# Editing a nanobody against a RelE/ParE toxin

The target is a type II toxin-antitoxin system RelE/ParE family toxin from Streptomycetaceae.

Target sequence: MSDSWTWEYDPGRENVVGGLPPHVVAAVEHAASQLTELGRDAHEVGTGGRLRVVPVDAGAMVWFLPVETQRLIVIVRVVWAG

Starting nanobody, numbered sequentially: QVQLQESGGGLVQPGGSLRLSCAASGDTLSNYDVGWYRQAPGHQRELVAVKDRFGLEIYTESVKGRFTISRDNARKMVYLQMNSLKPEDTAVYYCNALLIIGGSRYVDRDDYWGQGTQVTVSS

Every structure and change in binding described here is computed, not measured.

## I58M and L99R

With I58M and L99R, predicted affinity decreases relative to the starting nanobody, which remains the template for further edits. In the binder's CDR2 loop, I58 rests against the target's hydrophobic M61, W63 and V79, while L99 in CDR3 has no lasting contact. The variant cannot be placed reliably, so its new contacts are unknown.

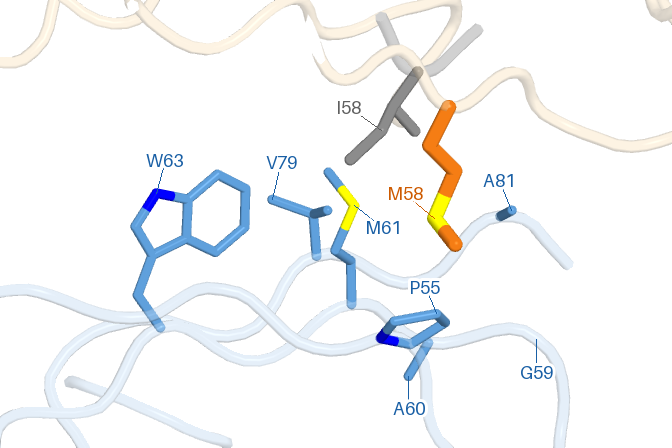
I58M near target M61, W63 and V79, with the old side chain gray, the new one orange and target residues blue. The close-ups each come from a single predicted structure, whose polar contacts are dashed; the discussion ignores those that don't recur across predictions.

## L98E, R105K and Y106L

The CDR3 edits L98E, R105K and Y106L give a far poorer predicted binder. In the template, L98 lies against target R77, R105 forms a salt bridge with target E8, and Y106 covers target L72 and V74. Although lysine keeps the charge and leucine is hydrophobic, no dependable binding arrangement emerges.

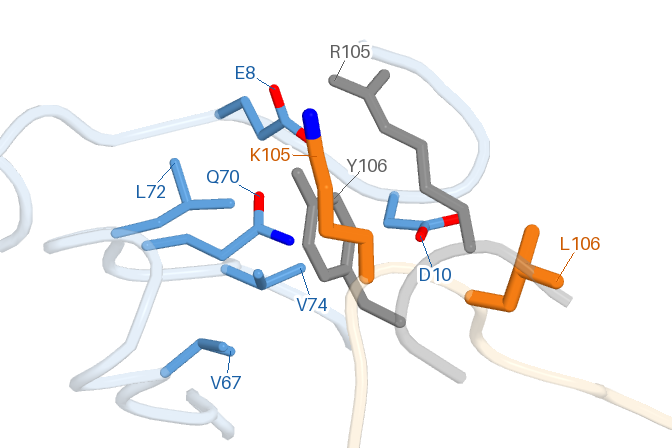
Y106L and R105K beside target E8, L72 and V74.

## F54D and R109L

Pairing F54D with R109L scores below the template. Binder F54, in CDR2, touches target G48. Binder R109, in CDR3, forms a salt bridge with target D10 and hydrogen bonds to the backbone of target D10 and V76. Leucine's side chain can do neither, but the variant's placement is too uncertain to assign blame.

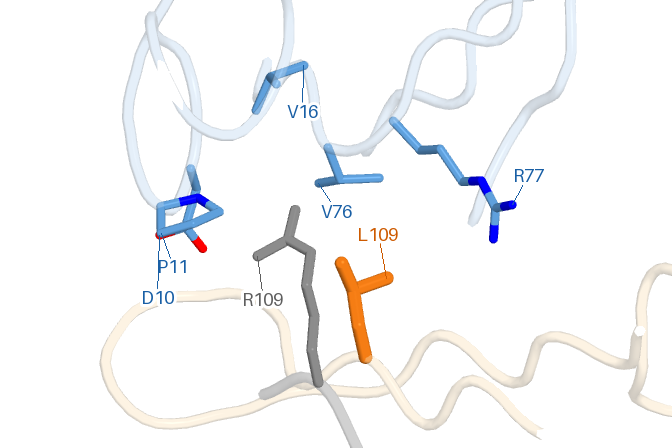
R109L among target D10, P11, V76 and R77.

## Y106F and R109N

Together, Y106F and R109N are predicted to be damaging. Phenylalanine keeps the ring that covers target L72 and V74 but lacks the hydroxyl, and asparagine gives up the charge facing target D10. Where either settles is unresolved.

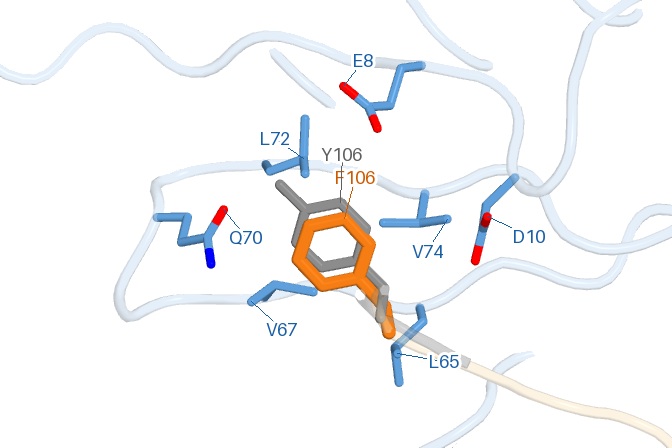
Y106F near target V67, Q70, L72 and V74.

## L98D and V107K

The variant with L98D and V107K comes out far behind in the prediction. Binder L98 and V107 sit against target R77 and V76, respectively. Both sites may prefer nonpolar side chains to charged ones, though there is no trustworthy model of the variant to confirm it.

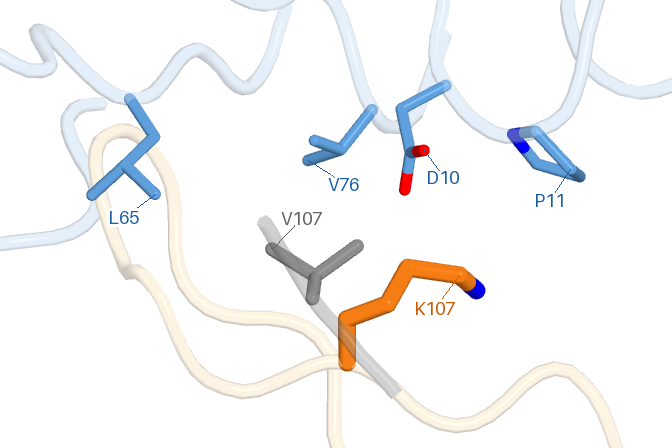
V107K laid onto the template's pose, near target D10 and V76.

## D52E, I58R and R105K

Predicted affinity decreases sharply with D52E, I58R and R105K. Binder D52, in CDR2, only grazes target V53 and W63, while R105 pairs with target E8. An arginine at binder position 58 may be costly to bury against target M61, W63 and V79, but the altered complex is too uncertain to tell.

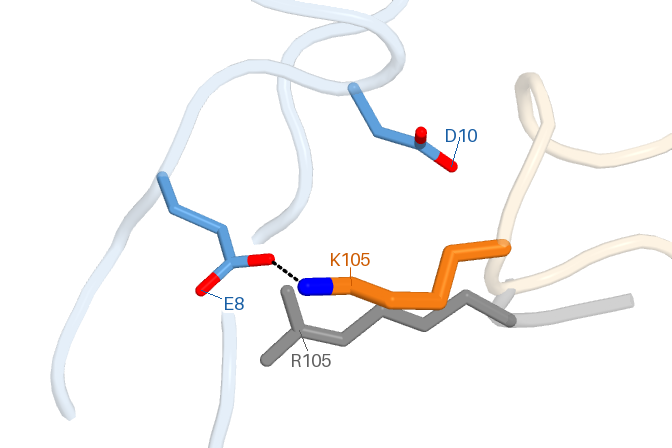
R105K beside target E8 and D10.

## L56A and R109S

L56A with R109S makes a poorer predicted binder. Alanine shortens the CDR2 side chain that meets target V53 and M61, and serine cannot form the salt bridge with target D10. Either loss could matter, and the variant finds no convincing fit.

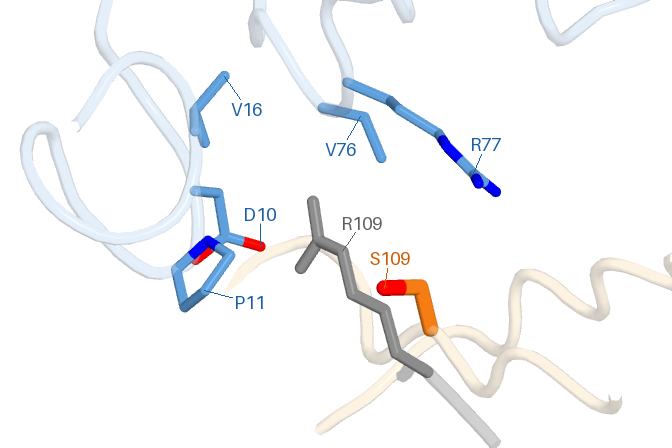
R109S near target D10, P11 and V76.

## L56N, I58F and Y59F

The CDR2 edits L56N, I58F and Y59F score below the template. Binder L56 and I58 both lean on target M61, whereas Y59 just brushes target A81. A polar amide or a rigid ring may suit the M61 patch poorly, although the new contacts cannot be established.

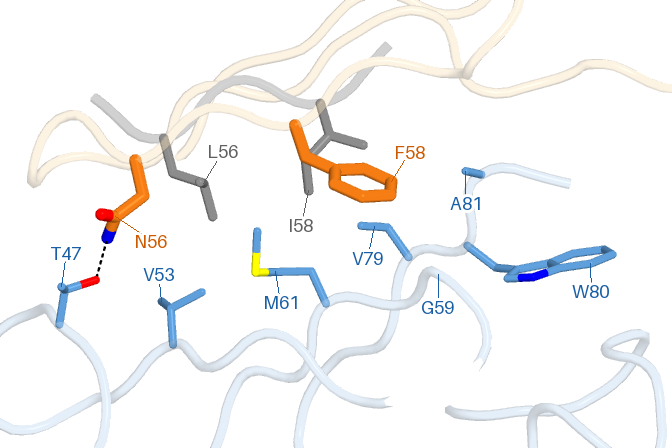
I58F and L56N around target V53, M61 and V79.

## I58M, L98F and I101T

Predicted affinity increases with I58M, L98F and I101T, and this variant becomes the template. Binder M58 keeps target M61 but trades W63 and V79 for P55, G59, A60 and A81, perhaps because methionine is longer and more flexible. Binder F98 still meets target R77, and position 101 in CDR3 has no stable contact either way.

Elsewhere, binder D33 in CDR1 exchanges its salt bridge with target R77 for a hydrogen bond and packing with W63, and the binder's framework residue L47 reaches target A81. I58M also appears in the losing pair with L99R, so its company matters.

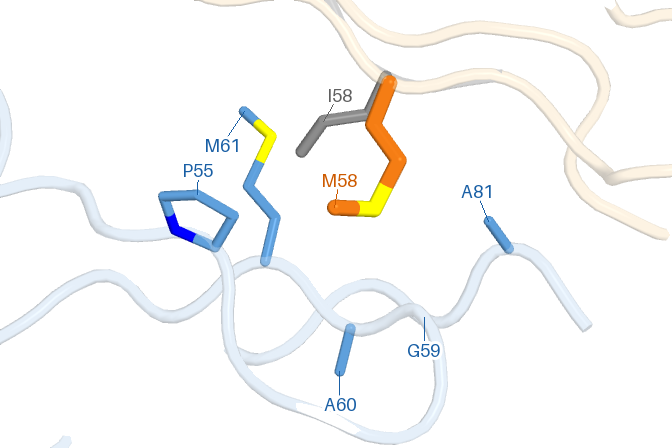
I58M near target P55, M61 and A81, with the old binder laid onto the new pose.

## D52H and R109L

Adding D52H and R109L gives a better predicted binder, and both are carried forward. Binder D52, which in this template hydrogen bonds to target T47 and touches V53, becomes a ring lying against T47, V53 and W63. Binder L109 gives up arginine's polar bonds and rests on target R77.

Binder M58 also gains target V79 while losing P55, and binder Y106 gains target D10 and V67. The broader packing may outweigh the lost polar bonds. R109L is part of a losing pair earlier, with another partner and template.

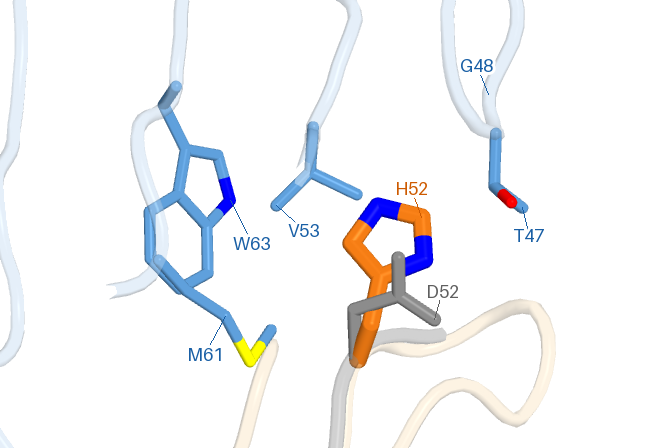
D52H among target T47, V53 and W63.

## I100T and R105G

I100T with R105G scores far below the new template. Binder I100, in CDR3, contacts target L51, W63 and V76, but the smaller, polar threonine retains only L51. Glycine abolishes binder R105's salt bridges to target E8 and D10. Lost packing and lost charge pairing probably both contribute.

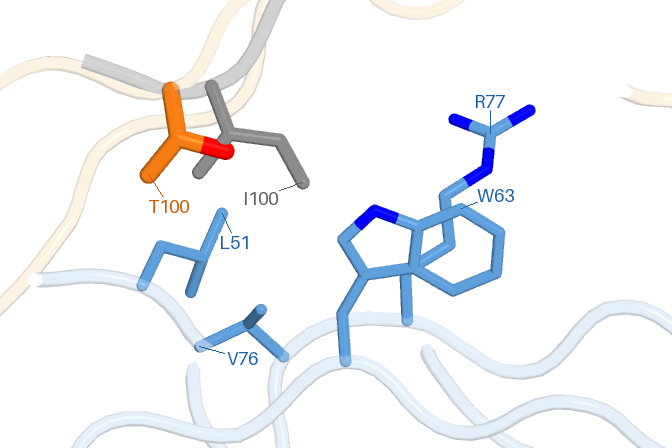
I100T beside target L51, W63 and V76.

## H52D, M58G and D111G

In combination, H52D, M58G and D111G are predicted to be very damaging. They remove the histidine ring on target T47, V53 and W63, the methionine spanning target M61 and V79 to A81, and a CDR3 salt bridge to target R77. The variant has no reliable placement, plausibly because so much support goes at once.

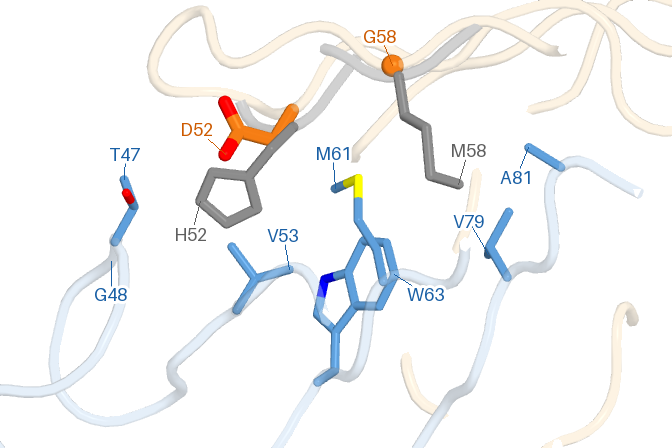
M58G and H52D laid onto the template's pose, near target V53, M61 and W63.

## R105I and Y106F

R105I and Y106F leave the variant far behind in the prediction. Isoleucine cannot pair with the acidic target E8 and D10. Binder Y106 nestles against target D10, V67, L72 and V74, yet F106 merely skims D10. The missing hydroxyl may be responsible, or losing the neighbouring arginine may loosen the loop.

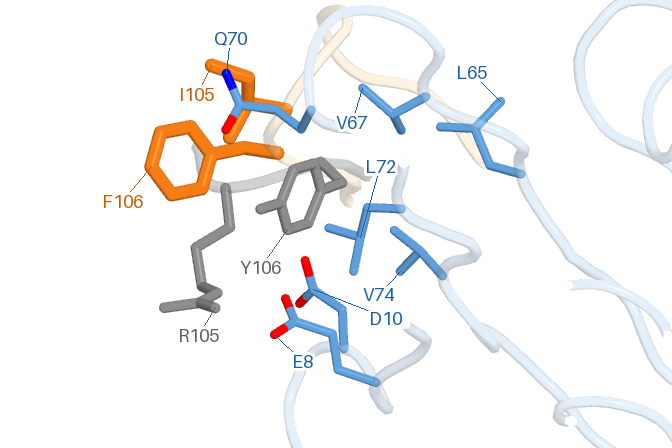
Y106F and R105I near target E8, D10, L72 and V74.

## H52D, I100T and T101I

A far poorer predicted binder results from H52D, I100T and T101I. Binder D52 recovers its hydrogen bond to target T47 but lacks histidine's packing, and binder T100 again holds only target L51. Position 101 still has no regular partner. Reduced packing around target W63 is a plausible cause.

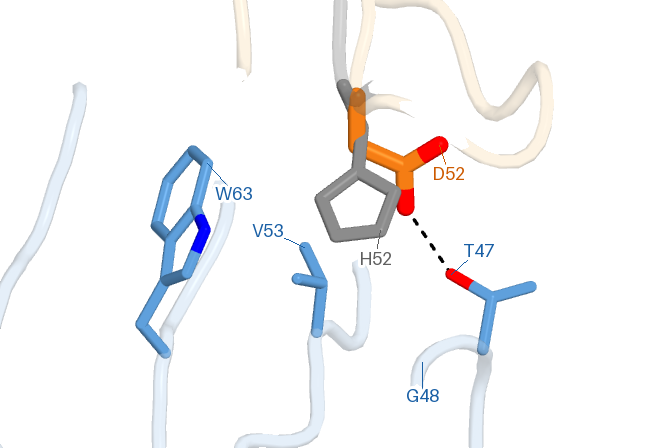
H52D beside target T47, V53 and W63.

## I100F and Y106I

Predicted affinity decreases with I100F and Y106I. Binder F100 keeps isoleucine's contacts and adds target R77, but binder I106 retains only target V74, and binder H52 loses target W63. The gain apparently fails to replace the surface that tyrosine's broad ring covers.

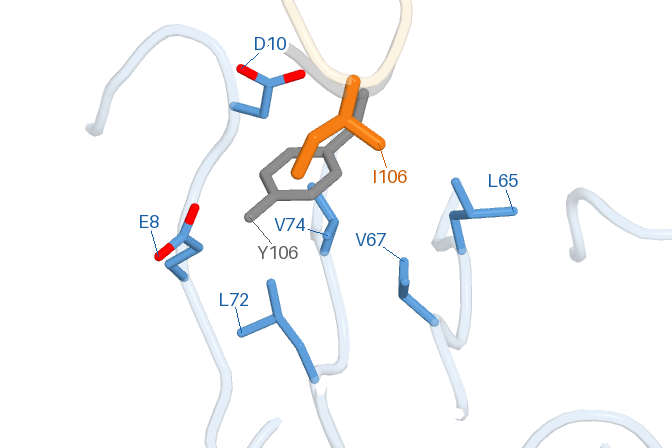
Y106I near target V67, L72 and V74.

## F98I and V107L

The F98I and V107L variant scores far below the template. Binder I98 keeps target R77 but loses W63. Binder L107 keeps target V76 and adds L65, yet loses the backbone hydrogen bond to target D10. Both edits stay hydrophobic, which suggests that shape matters too.

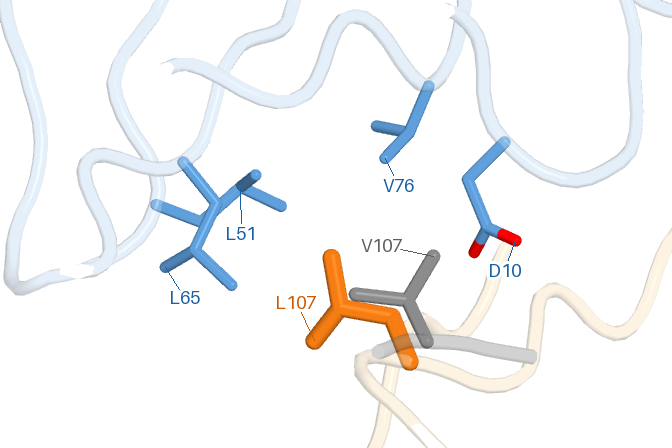
V107L among target D10, L65 and V76.

## F54D and G102P

With F54D and G102P, the variant comes out ahead in the prediction and becomes the template. Where binder F54 leans on target T47 and G48, D54 hydrogen bonds to the G48 backbone, and binder L56 picks up T47. Position 102 in CDR3 makes no consistent contact before or after, though proline might stiffen the loop. F54D is also in an earlier losing pair, so neither edit can take sole credit.

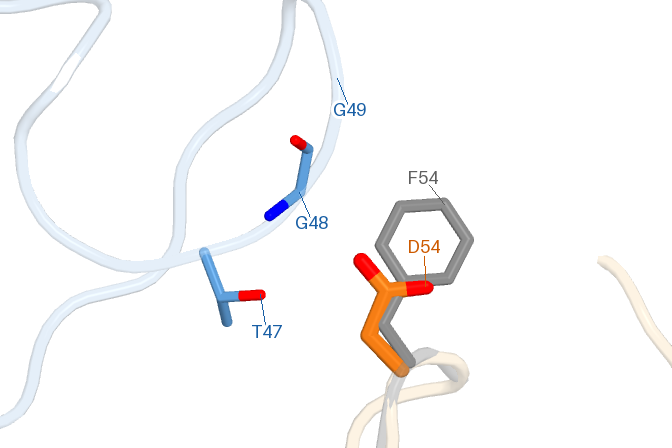
F54D beside target T47, G48 and G49.

## V50D and V107P

Predicted affinity decreases steeply with V50D and V107P. Binder V50, in CDR2, lies on target M61 and V79, a likely poor home for a charge. Binder V107 touches target V76 and shares a backbone hydrogen bond with target D10, which proline, rigid and lacking an amide hydrogen, could disrupt. The variant's own arrangement remains uncertain.

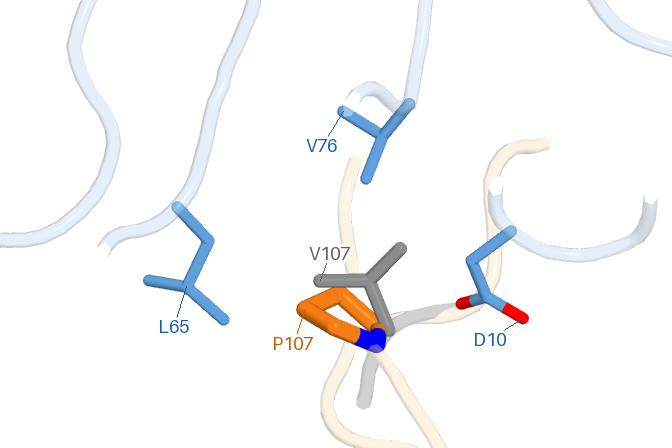
V107P laid onto the template's pose, near target D10, L65 and V76.

## The resulting nanobody

The best design carries D52H, F54D, I58M, L98F, I101T, G102P and R109L. It is a far better predicted binder than the start, with a confidently modelled interface.

Final sequence: QVQLQESGGGLVQPGGSLRLSCAASGDTLSNYDVGWYRQAPGHQRELVAVKHRDGLEMYTESVKGRFTISRDNARKMVYLQMNSLKPEDTAVYYCNAFLITPGSRYVDLDDYWGQGTQVTVSS

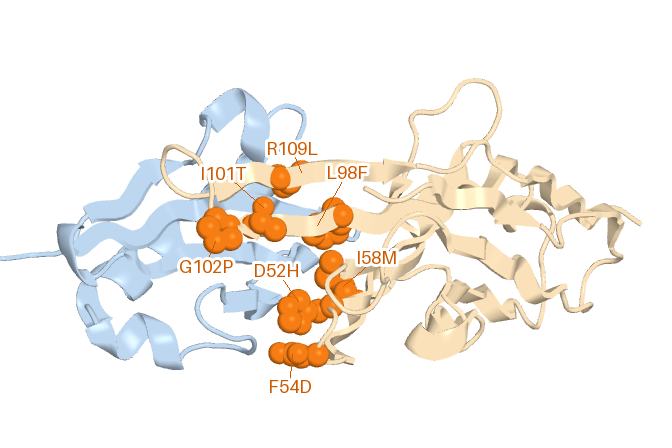
The final complex, with the target pale blue, the binder pale orange and changed side chains as orange spheres.

## What this target wants

Because the edits come in groups, preferences at single positions are inferences. The predictions favor hydrophobic binder residues L47, V50, L56 and M58 across the target surface around M61 and V79 to A81. Nearby, they favor binder H52 against target V53, F98 and I100 around target W63, and hydrogen bonds from binder D33 to target W63 and binder D54 to the target G48 backbone.

Further along CDR3, they favor arginine at 105 facing target E8, tyrosine at 106 over target V67, L72 and V74, and valine at 107 with its backbone bonded to target D10. Binder L109 and D111 offer target R77 packing and an opposite charge.

The predictions disfavor combinations that put charge at binder positions 50, 58, 98 or 107, shrink 56, 58 or 100, or replace R105, Y106 or V107, even with similar residues.